Client: The site on this target, tubulin-specific chaperone A from Bacillariophycidae, features a phenylalanine on a helix lined with arginines. What suits such a surface?

The target is MSFIDKMKKAGKSVVDAGAKTMLKTDIAFLNREIKSRKQAFGIDIYDLMERLETEDSLTVADKESQIRASFDAARKDIAVIQAKKECKSEEVTVLEAETDAANASQAIPPSSGTVVTNQHPSEM

The starting 86-residue minibinder is NLSKEEKKKVFIKYAEYLFDLYEDYPDKLTRDVVIKAAKEFFKEAELDDKEDLLEEFIKEIKSNPDLTIEDAIIKLLIFMLSVLKQ

Predicted structure:
């Protein structure tokens, strides 16, 4: 491995570690958003039902439909946050796989002083 | 007797609990769990004098075999607040 290749690999490793830390911080924030949205659901339903109790023009079915819509809205909001979290988790997995592959390629030290005449590169 | 604010907090606690089970543990959320939550809500909200209403709710949940778990949760949310306002 040449000196330039070693410098590039060290620089990439630092960048990848920083990116992984940022991704994991983002995932932790998204988990907090999910928890916060679940807590808000209870408050939102209570407030909705208080308003509906004063609406004499709405049938029971109309009131139930609005409560169900609020339930579905909370599920949709969490699904969006979960999708963002899954995307970032996949990015972490890719970075970890790249790191593991790089470390595995360095597990056997290169042999010094071996000279191989390279006629071609075959393909592999 | 609990105050209006204390009853509000108990309602919100159970609404959050049911939603969390639905989202994260759907395999554990059954009609029996919904009925159990209704019973525990009555105990925590100190609604012993309205046990007839609880038994009517339980009968409604058990008597409808086509009721989805989502439907049961929505019915429980409506029921809990309706009882608190009496």
């Amino acid at each position: 491995m040449s000196f330039i290749d070693k410098m590039k690999k060290a620089g990439k490793s630092v960048v990848d570690a920083g990116a992984k830390t940022m991704l994991k911080t983002d995932i932790a924030f998204l988990n907090r958003e999910i928890k916060s949205r679940k807590q808000a659901f209870g408050i939102d339903i209570y407030d909705l039902m208080e308003r509906l109790e004063t609406e004499d023009s709405l049938t029971v079915a109309d009131k139930e439909s609005q409560i169900r819509a609020s339930f579905d809205a909370a599920r949709k909001d969490i699904a969006v946050i979960q999708a963002k979290k899954e995307c970032k988790s996949e990015e972490v997995t890719v970075l970890e796989a790249e790191t593991d592959a790089a470390n595995a390629s360095q597990a056997i030290p290169p042999s010094s002083g071996t000279v191989v005449t390279n006629q071609h590169p075959s393909e592999m | 007797n609990l105050s209006k604010e204390e009853k509000k907090k108990v309602f919100i606690k159970y609404a959050e609990y049911l939603f969390d089970l639905y989202e994260d543990y759907p395999d554990k959320l059954t009609r029996d769990v919904v009925i159990k939550a209704a019973k525990e809500f009555f105990k925590e909200a100190e609604l012993d004098d309205k046990e007839d209403l609880l038994e009517e709710f339980i009968k409604e949940i058990k008597s409808n075999p086509d009721l989805t778990i989502e439907d049961a949760i929505i019915k429980l949310l409506i029921f809990m607040l309706s009882v608190l306002k009496q």

Consultant: Its first and fourth helices meet that surface. Every structure and binding outcome here is computed, with no experiment behind it.

Client: Take asparagine in place of both Lys8 and Ala15 in the binder's first helix. Lys8 rests on target Tyr46; Ala15 grazes target Phe41 and Gly42.

Consultant: Predicted binding is sharply reduced, and no reliable pose emerges. A larger, polar residue at 15 may not fit, though either mutation could be responsible.

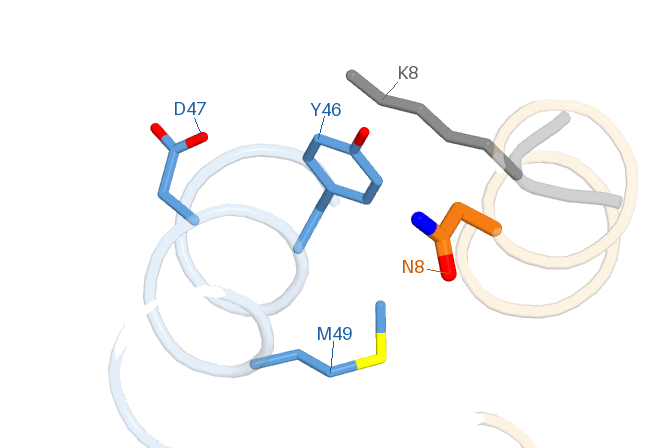
Asparagine in place of Lys8 near target Tyr46, Asp47 and Met49, with old side chains gray, new ones orange and target residues blue. These views use one predicted model apiece and draw its polar contacts as dashes; a bond that most other predictions lack is treated as absent in the text.

Client: And tyrosine in place of Asp20, which pairs with target Lys38, plus valine in place of Leu81, which touches target Tyr46 and Met49?

Consultant: That is a far poorer predicted binder. Tyrosine forfeits the salt bridge and the shorter valine loses Tyr46; both losses may contribute.

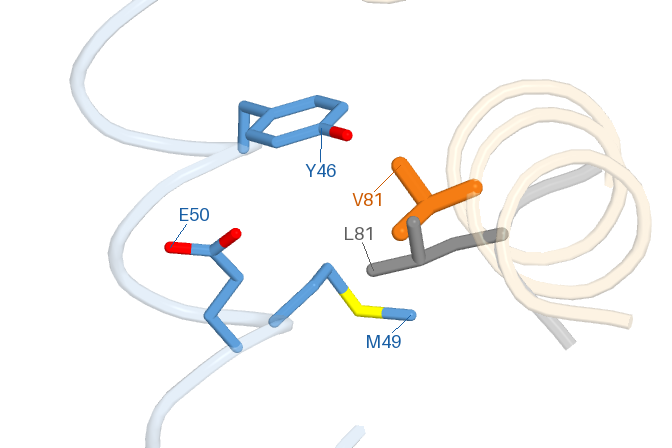
Valine in place of Leu81, with target Tyr46, Met49 and Glu50.

Client: Isoleucine in place of Phe11, and glycine in place of Phe19? Phe11 covers target Ile45 and Tyr46; Phe19 nestles among target Lys38, Phe41, Phe71, Ala74, Arg75 and Ile78.

Consultant: The calculation strongly disfavors this mutant and cannot place it convincingly. Glycine probably empties that pocket and loosens the helix.

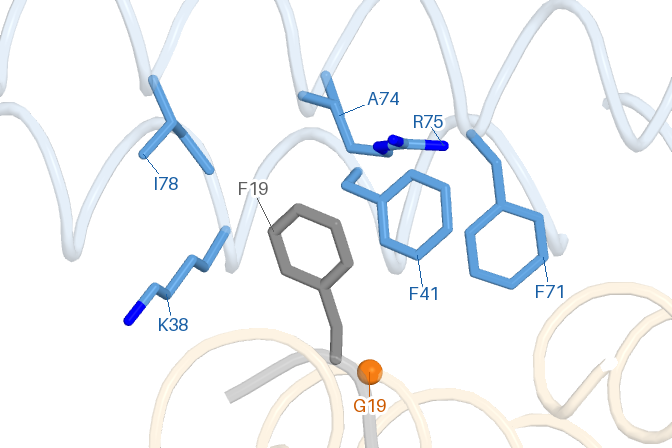
Glycine in place of Phe19, with target Phe41, Phe71 and Ile78.

Client: What about tyrosine in place of Phe19, in that pocket, with aspartate in place of Glu16, which touches target Gln39?

Consultant: It is predicted to bind much more weakly. Both new residues hydrogen-bond to the target's backbone, but binder Glu23 loses its bridge to target Arg75. Burying a hydroxyl may cost more than it returns.

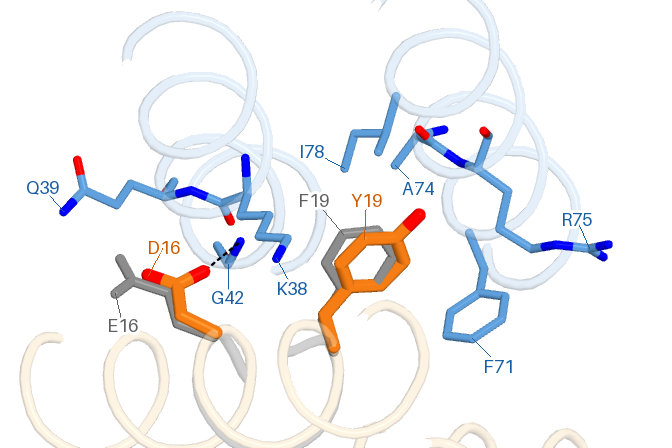
Tyrosine in place of Phe19 and aspartate in place of Glu16, with target Gln39, Ala74 and Arg75.

Client: In the fourth helix, aspartate in place of Glu70 and leucine in place of Ile78? Glu70 bridges to target Arg68 and touches Phe71, near Asp72; Ile78 meets target Met49, Glu64 and Ile67.

Consultant: Predicted binding is improved, making this the running best. Asp70 withdraws from the target's like-charged Asp72, barely reaching Arg68, while Leu78 trades Met49 for Lys63. Less repulsion or better packing could explain it.

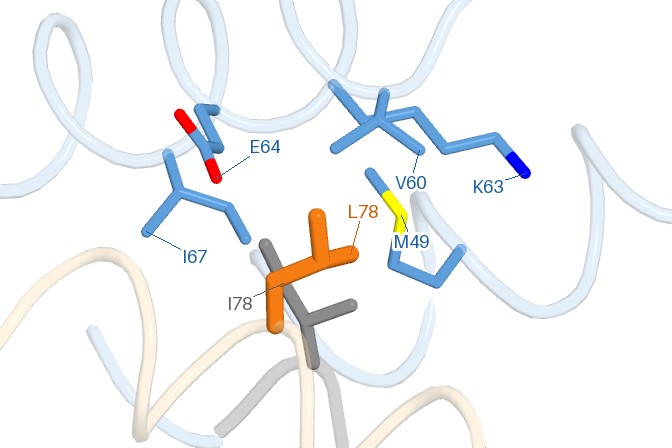
Leucine in place of Ile78, with target Met49, Lys63, Glu64 and Ile67.

Client: From there, proline in place of Glu16 and leucine in place of Ile74? Glu16 now meets target Lys35 and Gln39; Ile74 spans target Glu64, Ile67, Arg68 and Phe71.

Consultant: This is a poorer predicted binder. Leu74 keeps only Arg68, and proline loses the Lys35 salt bridge and probably strains the helix.

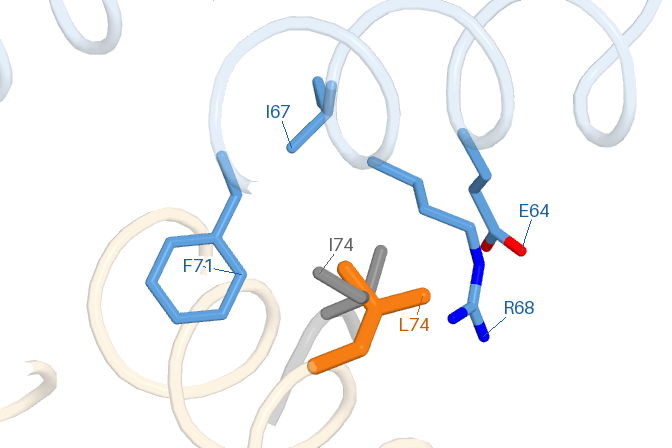
Leucine in place of Ile74, with target Ile67, Arg68 and Phe71.

Client: Glutamate in place of Asp70, which grazes target Arg68, and glutamine in place of Leu77, against target Phe41, Ile45 and Ile67?

Consultant: The pair is computed to be highly unfavorable. Glu70 bridges to target Arg68 and Arg75, but Gln77 loses Ile45. An amide among hydrocarbon side chains is the likelier problem.

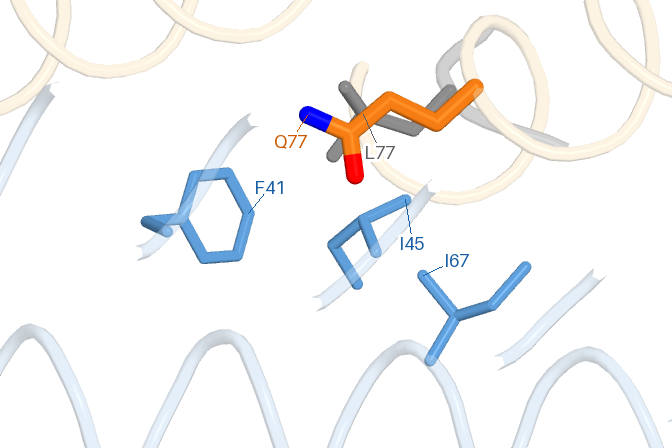
Glutamine in place of Leu77, with target Phe41, Ile45 and Ile67.

Client: Then arginine in place of Leu77, in that patch, glutamate in place of Ile12 and serine in place of Asp71? Ile12 touches target Gly42 and Ile43; Asp71 pairs with target Arg68.

Consultant: Predicted binding is greatly reduced, with no trustworthy pose. Putting charges at two nonpolar contacts is a plausible cause.

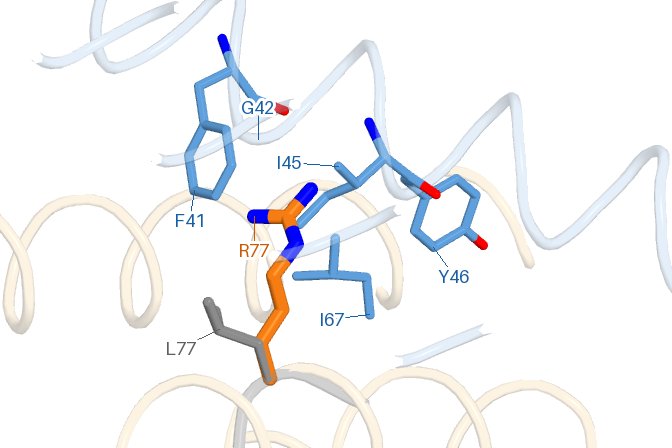
Arginine in place of Leu77, laid onto the earlier design's pose, with target Phe41, Ile45 and Ile67.

Client: Arginine in place of Tyr22, which lies on target Phe71 and Arg75, and isoleucine in place of Glu23, which pairs with that arginine?

Consultant: The calculation favors this mutant, the new running best. Arg22 keeps both contacts despite the like charge, Ile23 packs against target Lys38, Arg75 and Ile78, and binder Asp70 now bridges to Arg75. Extending the nonpolar cover beside Phe19 probably helps.

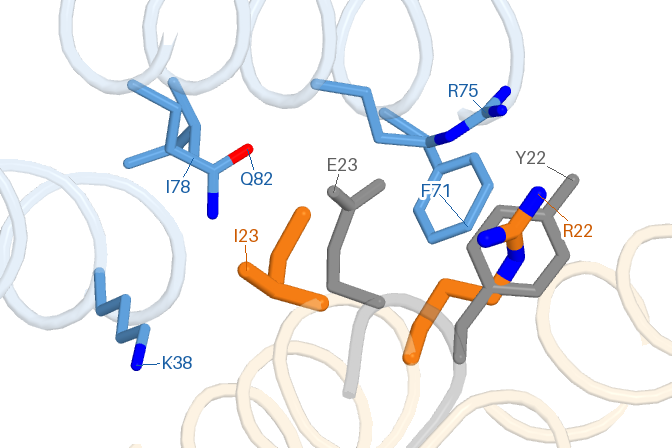
Isoleucine in place of Glu23 and arginine in place of Tyr22, with target Lys38, Phe71, Arg75 and Ile78.

Client: Aspartate in place of Ala15, glycine in place of Arg22 and glutamine in place of Lys75? Ala15 skims target Phe41 and Gly42, Arg22 touches target Phe71 and Arg75, and Lys75 pairs with target Glu64.

Consultant: Much weaker binding is predicted. Gly22 and Gln75 make no lasting contact, and Asp15 brings a charge beside Phe41. Any of these could matter.

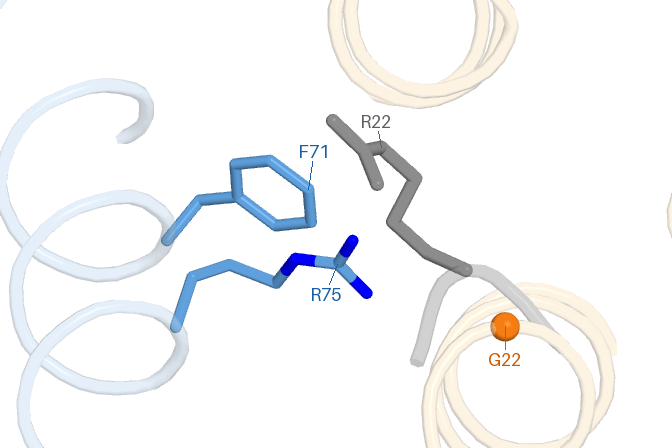
Glycine in place of Arg22, with target Phe71 and Arg75.

Client: Leucine in place of Ile12, glutamine in place of Glu16 and isoleucine in place of Leu81? On the target, Ile12 touches Gly42, Ile43 and Tyr46; Glu16 touches Lys38 and Gln39; Leu81 touches Met49.

Consultant: This one is predicted to bind more tightly and becomes the running best. Leu12 retains Gly42 and Tyr46, Gln16 hydrogen-bonds to the Lys38 backbone, and Ile81 adds target Leu52 and Ile67. That broader packing may help, as may new salt bridges from binder Lys4 and Lys8.

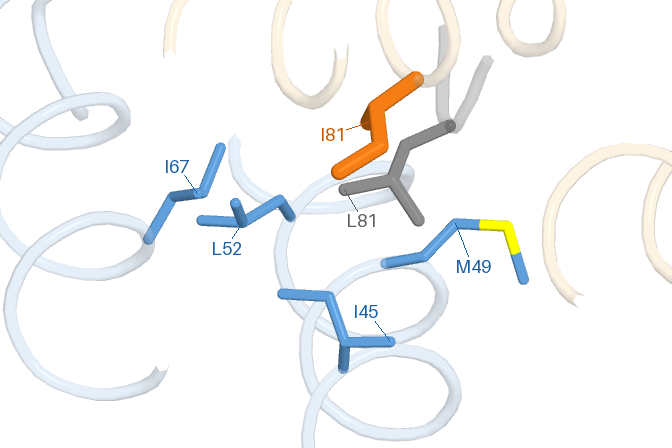
Isoleucine in place of Leu81, with target Met49, Leu52 and Ile67.

Client: Glutamate in place of Lys75, the partner of target Glu64, and arginine in place of Leu84, which brushes target Met49?

Consultant: Predicted binding is essentially unchanged, so neither is kept. Glu75 faces a like charge, while Arg84 pairs with target Glu53 as binder Lys4 and Lys8 let go of it. These charges seem negotiable.

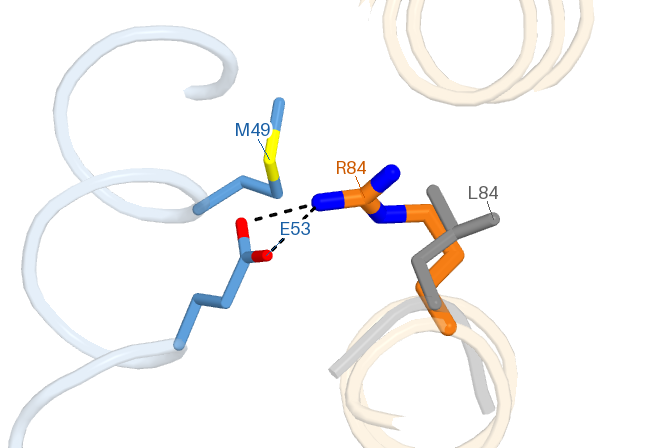
Arginine in place of Leu84, with target Met49 and Glu53.

Client: Arginine in place of Lys8, and phenylalanine in place of both Ile23 and Ile81? On the target, Lys8 meets Tyr46, Met49, Glu50 and Glu53; Ile23 meets Lys38, Arg75 and Ile78; Ile81 meets Met49, Leu52 and Ile67.

Consultant: The combination is heavily disfavored by the calculation. Phe23 keeps the same neighbors, but Arg8 swaps both glutamates for target Asp47, and Phe81 leaves Leu52 and Ile67 for Tyr46, Glu50 and Glu53. The ring may be too bulky for that niche.

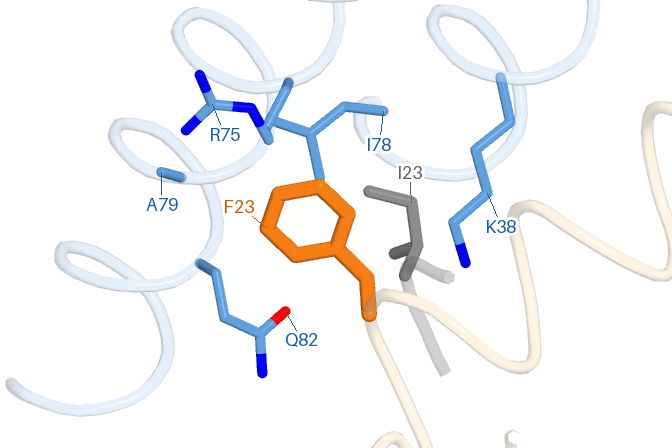
Phenylalanine in place of Ile23, with target Lys38, Arg75 and Ile78.

Client: Asparagine in place of Arg22, close to target Arg75, and glutamate in place of Asp70, which pairs with it and touches Phe71?

Consultant: Predicted binding hardly moves, and the running best stands. Asn22 touches Phe71; Glu70 keeps its contacts but nears target Asp72. One repulsion may simply replace another.

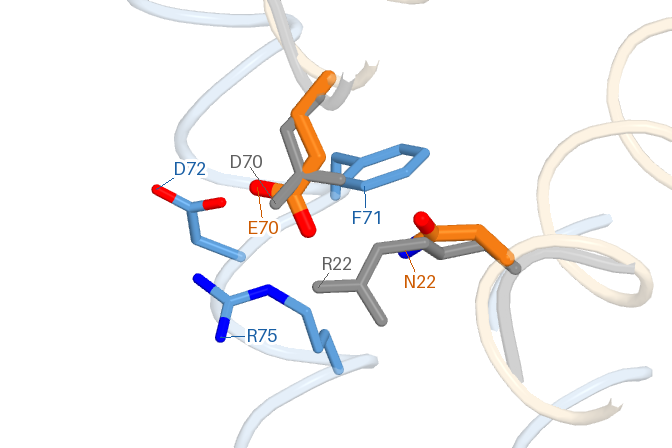
Glutamate in place of Asp70 and asparagine in place of Arg22, with target Phe71, Asp72 and Arg75.

Client: Tryptophan in place of Phe11, now against target Ile45 and Met49, with histidine in place of Asp70, beside target Phe71 and Arg75?

Consultant: The calculation is indifferent, so neither carries forward. Trp11 touches the same residues, and His70 exchanges the salt bridge for a hydrogen bond to target Asp72, perhaps an even trade.

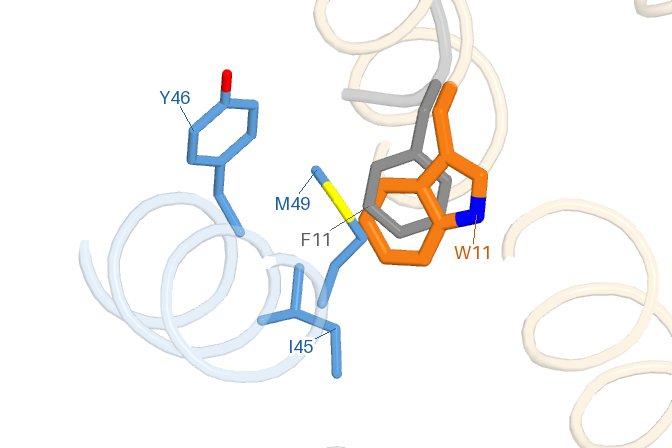
Tryptophan in place of Phe11, with target Ile45, Tyr46 and Met49.

Client: Glutamine in place of Lys4, paired with target Glu53, and glutamate in place of Lys8, which bridges to Glu50 and Glu53 across Tyr46 and Met49?

Consultant: Predicted binding stays about level, and the lysines remain. Their salt bridges vanish, but Glu8 keeps the packing and hydrogen-bonds to Tyr46, suggesting that charge matters little here.

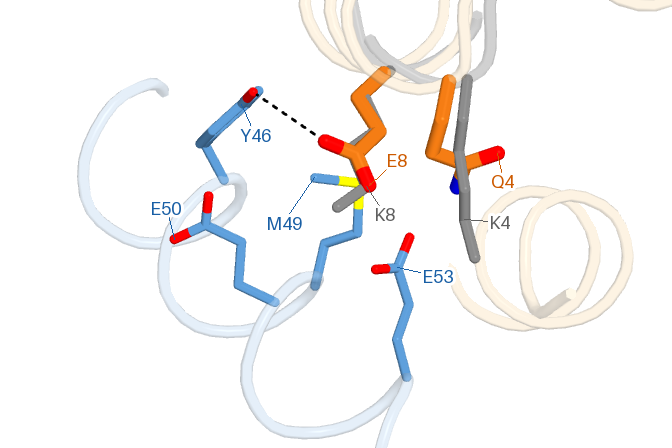
Glutamate in place of Lys8 and glutamine in place of Lys4, with target Tyr46, Glu50 and Glu53.

Client: Methionine in place of Glu5, near target Glu50; phenylalanine in place of Leu12, on target Gly42 and Tyr46; and aspartate in place of Phe19, in the pocket by target Phe71?

Consultant: That makes a much poorer predicted binder. Met5 only grazes Tyr46, Phe12 loses Gly42, and Asp19 retains just Phe41. Replacing the pocket's ring with a small charged group probably costs most.

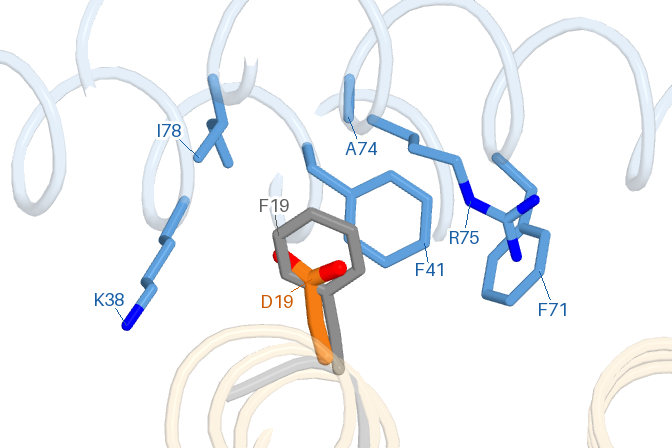
Aspartate in place of Phe19, with target Phe41, Phe71 and Ile78.

Client: Which design is best overall?

Consultant: The one with Leu12, Gln16, Arg22, Ile23, Asp70, Leu78 and Ile81. It is a far better predicted binder than the start, with a confidently modelled interface.

Its sequence is NLSKEEKKKVFLKYAQYLFDLRIDYPDKLTRDVVIKAAKEFFKEAELDDKEDLLEEFIKEIKSNPDLTIDDAIIKLLLFMISVLKQ

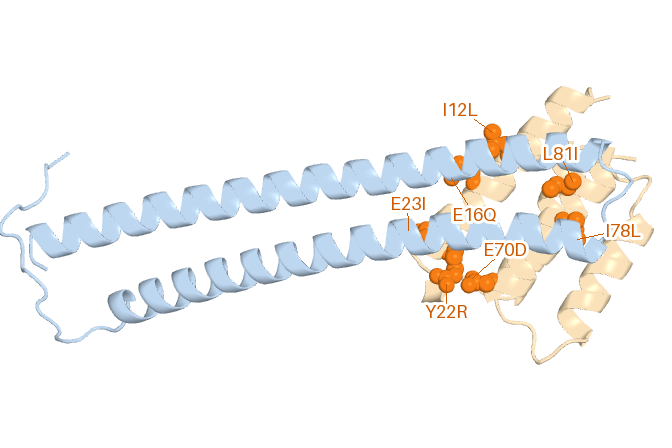
The final complex, target pale blue and binder pale orange, with side chains that differ from the start as orange spheres.

Client: So what does this target want?

Consultant: Mutations always came in groups, so individual roles are inferred. The predictions favor a nonpolar core: binder Phe19 in the pocket by target Phe41 and Phe71, Ile23 beside it, an aromatic at 11 and leucine at 12. The fourth helix adds Ile74, Leu77, Leu78 and Ile81 around target Ile67. Glutamine suits binder position 16, while charges at 4, 8, 22, 70 and 75 look flexible.

The predictions argue against replacing Phe19, polar or charged side chains at 15 and 77, valine or phenylalanine at 81, and proline or glycine within the first helix. Overall, they favor close nonpolar fit over extra salt bridges.